The starting design is a 64-residue helical minibinder that rests its first and third helices against the target, a non-canonical purine NTP pyrophosphatase from the Microgenomates group.

Target sequence: MKKIYFVTQNDYKFKKFKKSINSSLFEFIQLSESTPEIQAATNAEIASFSAKWAADKFNKPVICEDVGLYINTFNGFPGPYLSQVEKWLKTDGFLKLTENVVDRSAQWEYSVAFCAPKKEPVSFSTFPKGKIAERAQGKGGWYADKVFLPDNDTRTIAELLDLGIYKRNKDHYESLVDYLEKNFEFK

Starting binder: MANKKKFSKEELVERLMKLMREYFREANPEDIEEFEKNFPNLKSIEKTVWEAIDIAEKAFKKLQ

The two are predicted to dock like this:
């Protein structure tokens, strides 16, 4: 099987990816390396930059993922700065940031990119919608999972993960794997 | 108004900086030490906050 390297120091990201995909053609291996922090407009652009940089740096076919959360009343903030806002405020501070906000609607950007050495990247994205909760609930997932209510549910992603019933949108991962099976030369 | 529907960039910055300063006052010593290593002065932090808000808005417009 041909090897493809998922570049992340975040074990949770890789485990999420591995649980979401099935391929008989590729072996996916975590490459625990950092990528340069870049400032770009969308998470797809960030993931694409990271994949291009890592493919060339490590001379390997790679996958990178970037995740953002866009709050409508804040005109998209934090967006691609979701991880930085965690460092600034933690979960409790994030809830205080959204305190007394009337329009609590938000959407994720889950973006994954692939690049082979000396090639151009491709990316795939999905954009699940929901609302920012008024309280943190549940223990599963990342900090934002504890404060995000998927559309048509009164429970947070973290609560749904604790119950083992969260159905994560994996369209972007499926599109990536389909792309690889069609386009990446197998030897 | 107690419940705002929209925030200007200036209002969001003010709320963020207030919360970050409150975090600084309420954090335990280990958290304060980590914060100070990454944000050595408030003007540097505020500039970073403005940049993040501007970039997130640009990204959001592309997703609309």
């Amino acid at each position: 099987m041909k090897k493809i390297y998922f570049v992340t120091q975040n074990d949770y990201k890789f485990k999420k990816f591995k649980k979401s995909i099935n391929s008989s053609l590729f072996e996916f291996i975590q490459l625990s390396e950092s990528t340069p922090e870049i400032q770009a407009a969308t998470n797809a652009e960030i993931a694409s930059f990271s994949a291009k940089w890592a493919a060339d740096k490590f001379n390997k076919p790679v996958i990178c993922e970037d995740v953002g959360l866009y709050i409508n009343t804040f005109n998209g903030f934090p967006g691609p700065y979701l991880s930085q806002v965690e460092k600034w405020l933690k979960t409790d501070g994030f809830l205080k940031l959204t305190e007394n906000v009337v329009d609590r609607s938000a959407q994720w950007e889950y973006s994954v990119a692939f690049c082979a050495p000396k090639k151009e990247p491709v990316s795939f994205s999905t954009f699940p919608k929901g609302k920012i909760a008024e309280r943190a609930q549940g223990k599963g997932g990342w900090y934002a999972d504890k404060v995000f209510l998927p559309d048509n549910d009164t429970r947070t992603i973290a609560e749904l993960l604790d119950l083992g019933i969260y159905k994560r949108n994996k369209d972007h991962y499926e599109s990536l794997v389909d792309y690889l099976e069609k386009n990446f030369e197998f030897k | 108004m107690a419940n705002k529907k929209k925030f200007s960039k200036e209002e969001l910055v003010e709320r963020l900086m207030k919360l970050m300063r409150e975090y600084f006052r309420e954090a335990n010593p280990e958290d304060i030490e980590e914060f100070e290593k990454n944000f050595p002065n408030l003007k540097s932090i505020e500039k970073t906050v403005w940049e993040a808000i501007d970039i997130a808005e640009k990204a959001f417009k592309k997703l609309q």

Every structure and outcome here is computed, and none has been tested by experiment.

On binder helix 1, L12, L16, L19 and M20 cover a hydrophobic patch formed by the target's F74, F77, W88 and L97, while binder R15 hydrogen-bonds to the target backbone. On helix 3, I53 and A56 meet target F77, A52 and I55 meet target Y81, and A59, F60 and L63 gather around target Y70. Each variant below mutates the parent sequence, meaning the best binder so far.

## Trimming helix 1

What happens with R15A+Y23F? The calculation strongly disfavors it. In the parent, R15 hydrogen-bonds to the backbone of target L97 and E99, and Y23 touches target K90. The variant cannot be placed reliably, so its contacts are unknown. Alanine cannot make arginine's side-chain bonds, a plausible cost, though losing the tyrosine hydroxyl may also matter.

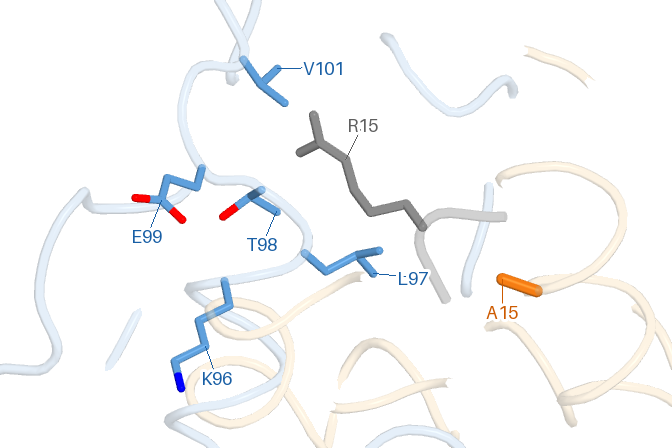
R15A, overlaid on the parent's pose near target L97 and E99, with the old side chain gray, the new one orange and target residues blue. These views use one predicted model apiece and draw its polar contacts as dashes; some don't hold up in repeat predictions, and the text doesn't count them.

## An isomer and a hydroxyl

How does I45L+A56S fare on helix 3? It is favored and becomes the parent sequence. S56 keeps alanine's contact with target F77 and adds a hydrogen bond to the backbone of target P78, while binder L16 gains target L89. Neither residue at position 45 touches the target steadily. A small hydroxyl finding a backbone partner is an appealing explanation, but the mutations are not tested apart.

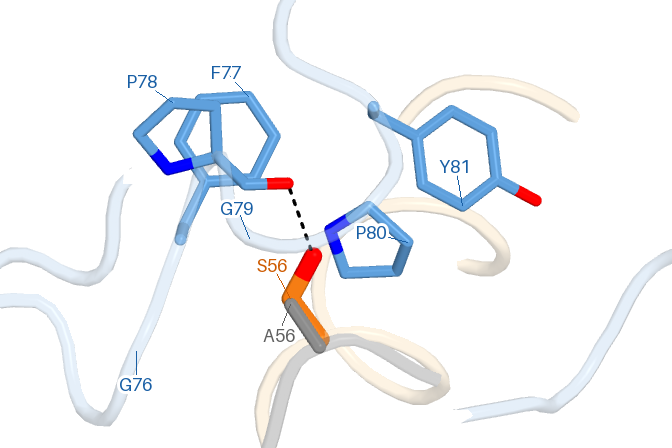
A56S beside target F77 and P78.

## Trading polarity

Does T48I+A52S improve helix 3? No, the calculation disfavors it. T48 contacts target W88, whereas I48 has no steady partner. A52 sits against target Y81 and W88, but S52 only grazes F77 and Y81. Looser packing here seems to outweigh new hydrogen bonds from binder N38 to target E37 and Q39.

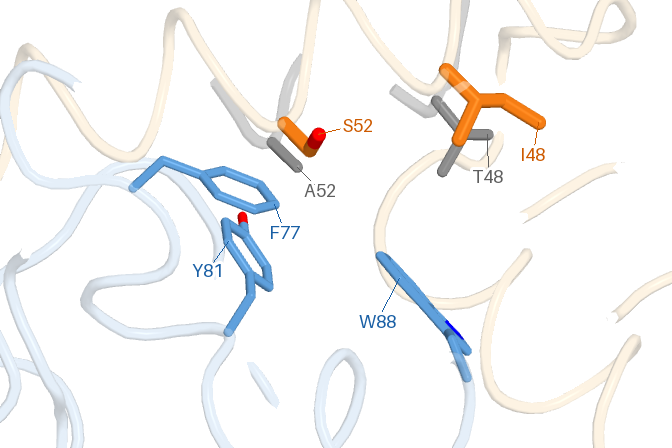
T48I+A52S with target F77, Y81 and W88.

## An acid and an alanine

What about A52E+F60A? This pair is disfavored. E52 keeps target Y81 and hydrogen-bonds to Q84, but gives up W88. The F60 ring spans target Y70, N72, N75 and G76, a surface that alanine's methyl group hardly reaches. The new bond probably cannot repay the lost packing.

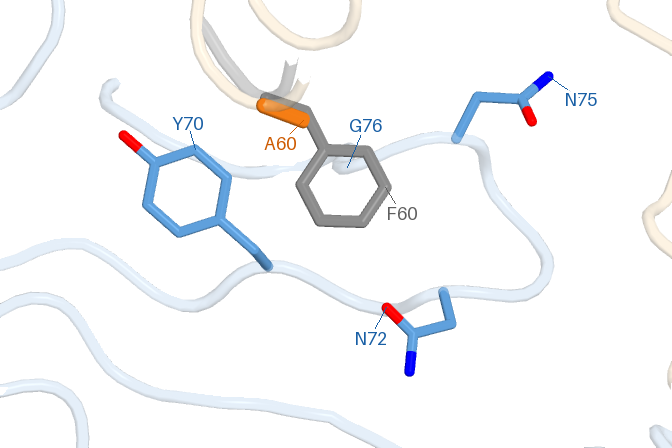
F60A facing target Y70, N72, N75 and G76.

## Positions 19 and 57

Does L19I+E57M shift the balance? The prediction is essentially unchanged, and the parent stays. On helix 1, I19 keeps target K96 and L97 and adds L89. On helix 3, methionine touches target N75 just as glutamate does. Both replacements appear to do much the same job as the originals.

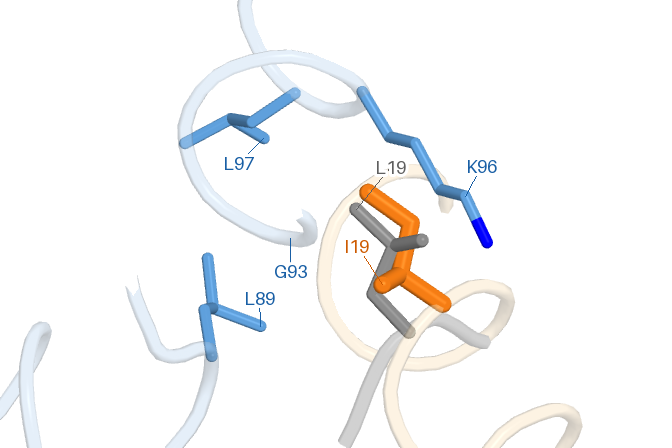
L19I among target L89, K96 and L97.

## The end of helix 3

How is F60L+L63K received? It is heavily disfavored. L60 retains target Y70, N75 and G76 but loses N72. K63 keeps target Y70 and F127, loses T42 and forms a salt bridge with E109. These contacts do not readily explain so large a drop, although a flat ring and an uncharged neighbor may suit the surface around target Y70 better.

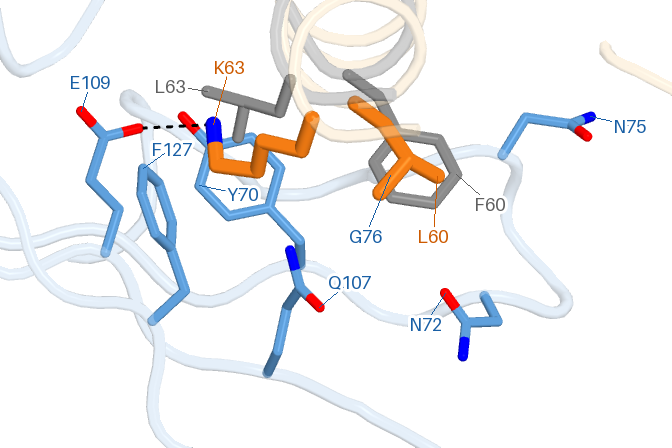
F60L+L63K near target Y70, N72, E109 and F127.

## Tryptophan and lysine

Would Y23W+I55K help? The calculation disfavors it. Y23 lies against target K90, while the bulkier W23 merely brushes W88. K55 preserves isoleucine's contacts with target A40 and Y81 and adds a hydrogen bond to Q39. The cost may lie in tryptophan's fit, or in partly burying a charge.

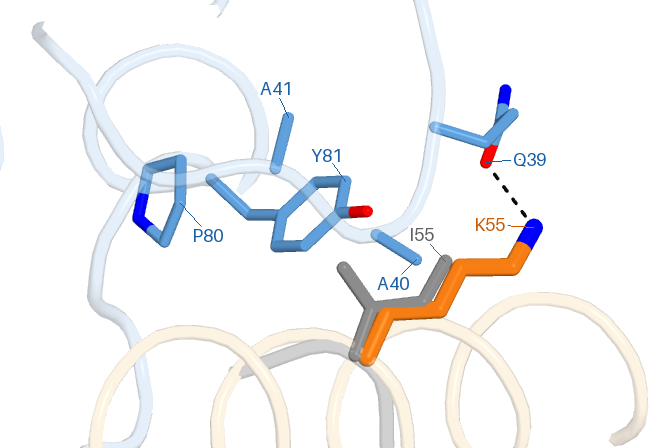
I55K beside target Q39, A40 and Y81.

## Polar residues on helix 1

What follows from R15N+M20D? The variant is disfavored. The shorter N15 loses arginine's bonds to the backbone of target L97 and E99. D20 still touches target W88 and now hydrogen-bonds to it, but binder T48 and A52 lose that ring. Both the reduced reach and an acid beside a hydrophobic patch could contribute.

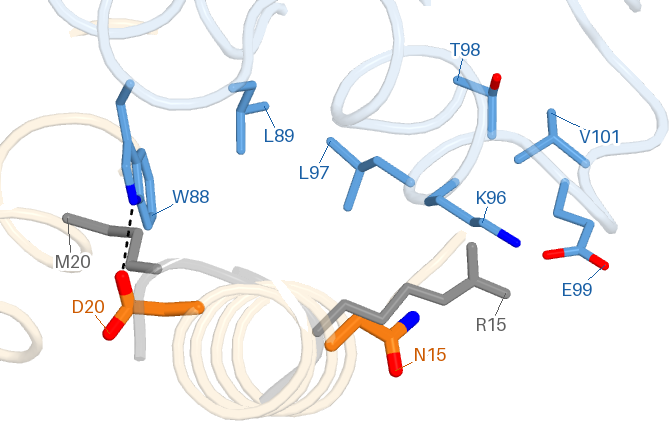
R15N+M20D with target W88, L89, L97 and E99.

## Histidine and valine

Does K4H+I53V make a difference? It comes out about level and is not kept. In the binder's opening loop, H4 reaches target V102, where lysine has no steady contact. V53 still meets target F77, suggesting that a slightly smaller branched side chain suffices there.

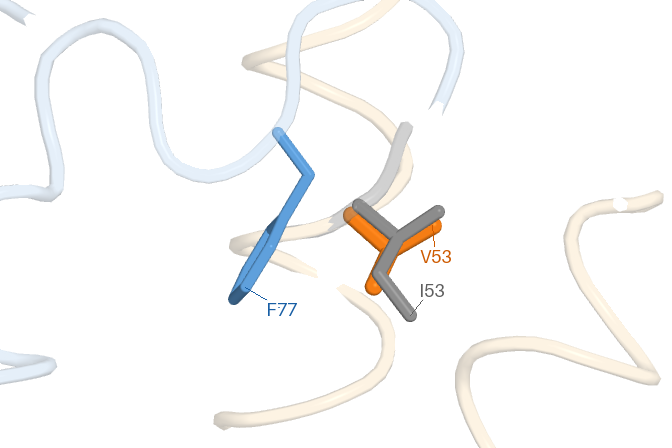
I53V against target F77.

## Positions 19 and 39

Where does L19E+F39M land? It is disfavored relative to the parent. E19 keeps target K96 but loses L97. In a binder loop, F39's faint touch on target W88 gives way to no steady contact with methionine. Since isoleucine is tolerated at 19, that site plausibly prefers a hydrocarbon, even next to a lysine, though F39M may share the blame.

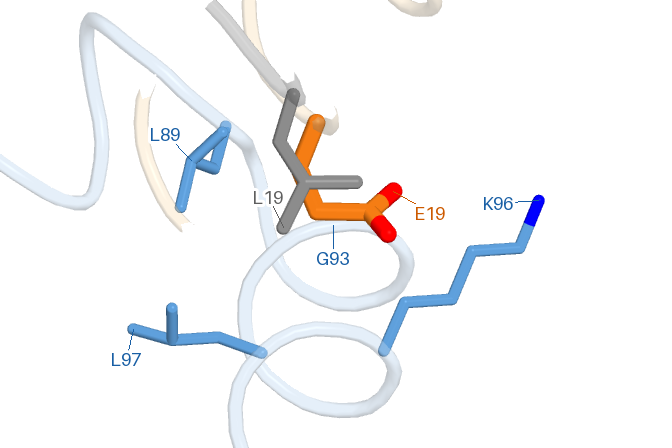
L19E near target K96 and L97.

## An amide and a thioether

And F39N+I53M? The calculation disfavors this by a wide margin. N39 replaces a glancing contact with a hydrogen bond to target W88, M53 stays on target F77, and binder A52 loses target W88. The contacts leave the size of this decline unexplained.

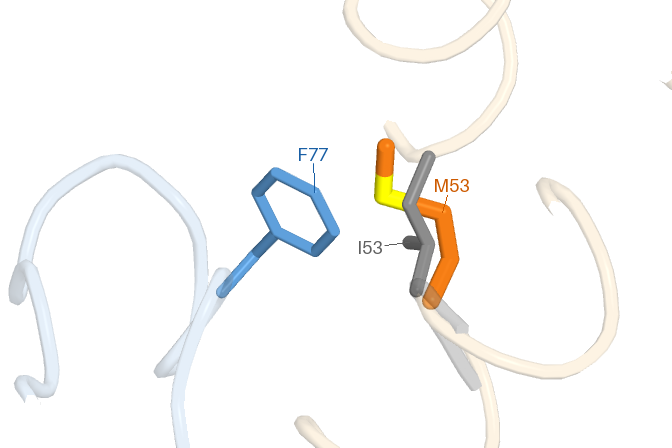
I53M next to target F77.

## Tyrosine and glycine

What does F35Y+A59G do? It makes little difference, so the parent stands. Position 35, on helix 2, has no steady target contact with either ring. A59 rests on target T42, Y70 and P80, whereas glycine only skims A41, T42 and Y70. That methyl group appears dispensable in this pairing.

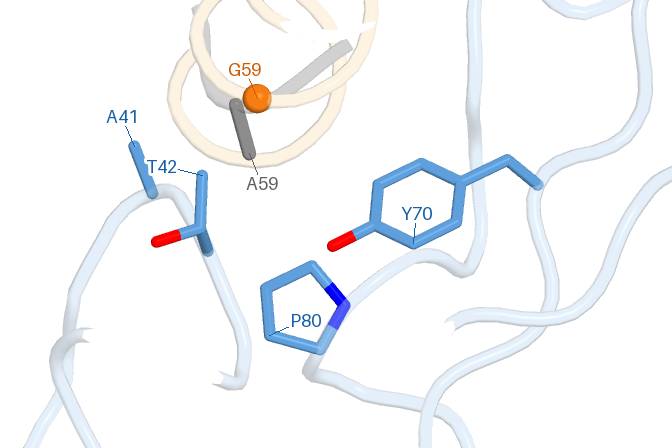
A59G with target A41, T42, Y70 and P80.

## Redistributing bulk

Is A52I+I55V an improvement? It is neither favored nor disfavored, and is set aside. I52 adds target F77 to alanine's Y81 and W88, and V55 keeps target A40 and Y81. Meanwhile, binder I53 loses target F77 and binder T48 loses target W88, so the packing seems to be reshuffled without net gain.

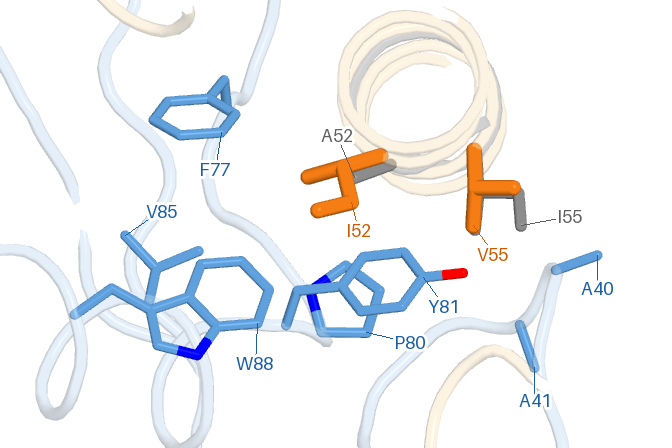
A52I+I55V among target A40, F77, Y81 and W88.

## Two leucines on helix 1

How does L16F+L19I compare? The calculation favors it, and it becomes the parent sequence. L16 touches target F77 and L89, while the larger F16 also reaches W88 and L97. I19 again adds target L89, and binder Y23 gains a hydrogen bond to that residue's backbone. Because L19I makes little difference alongside E57M, a ring filling the hydrophobic patch is the likelier cause, but the two mutations may cooperate.

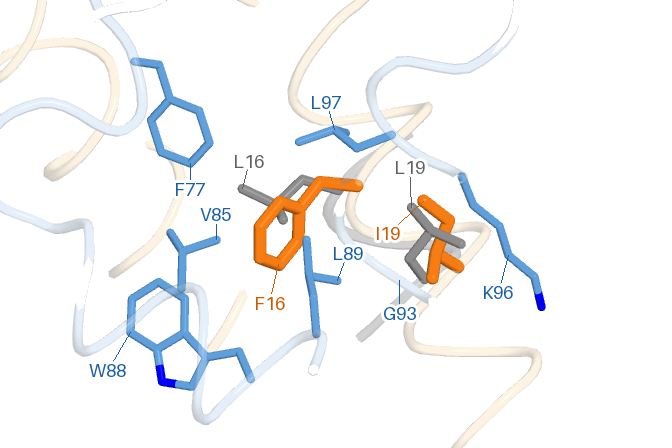
L16F+L19I against target F77, W88, L89 and L97.

## Smaller hydrophobic residues

What comes of F24L+I53V? The result is roughly a tie, and neither mutation is carried forward. Position 24 on helix 1 has no steady target contact before or after, and V53 again keeps target F77. Binder Y23 loses its bonds to the backbone of target L89 and G93, which suggests that they are not essential.

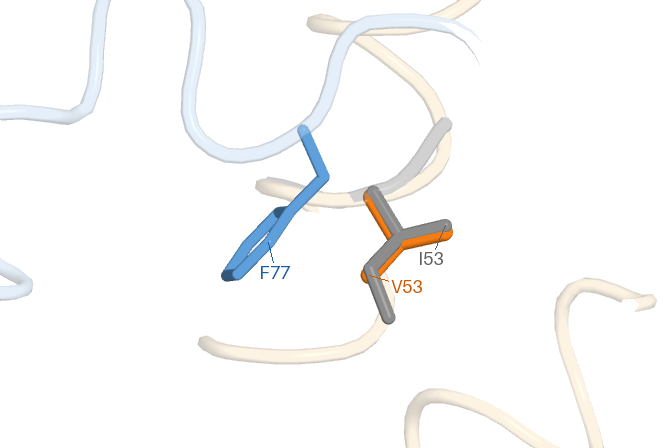
I53V alongside target F77.

## Positions 12 and 60

How does L12F+F60S turn out? It is disfavored. On helix 1, F12 meets the same target residues as leucine: F74, F77 and L97. S60 loses target N72 and scarcely reaches Y70, N75 and G76. The added ring finds no new partners while the removed one leaves a surface thinly covered, which may explain the decline.

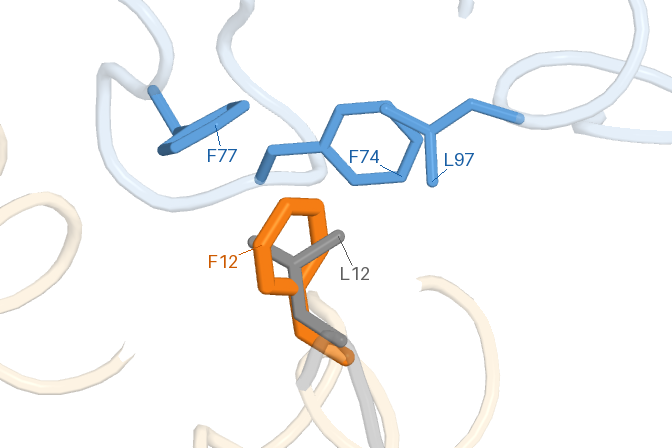
L12F near target F74, F77 and L97.

## What the target asks of a binder

The best design carries L16F+L19I+I45L+A56S. The calculation strongly favors it over the start and predicts its interface with confidence.

Final binder: MANKKKFSKEELVERFMKIMREYFREANPEDIEEFEKNFPNLKSLEKTVWEAIDISEKAFKKLQ

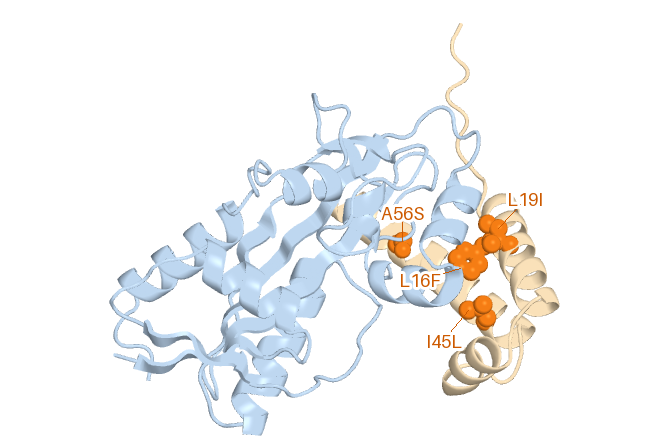
The final complex, with the target pale blue, the binder pale orange and the side chains of L16F+L19I+I45L+A56S as orange spheres.

The predictions favor hydrophobic coverage of the target's F74, F77, W88, L89 and L97. Binder helix 1 supplies it through L12, an aromatic F16, an aliphatic I19 and M20, with the long R15 reaching the target backbone at the edge and tyrosine retained at 23. Binder F39, L45, T48 and V49 also surround target W88.

Along helix 3, they favor nonpolar residues at 52 and 55, isoleucine or valine at 53, and a small hydrogen-bond donor at 56 for the backbone of target P78. Near target Y70, they favor phenylalanine at 60 and leucine at 63, while 59 tolerates glycine.

Every variant replacing binder R15, Y23, F39 or F60 is disfavored, as is every one placing a charge at 19, 20, 52, 55 or 63. These are changes to avoid, with the caution that all come in pairs. Several of those variants gain a hydrogen bond or salt bridge and still fall behind, so the predictions appear to favor new polar contacts only when the surrounding packing is preserved.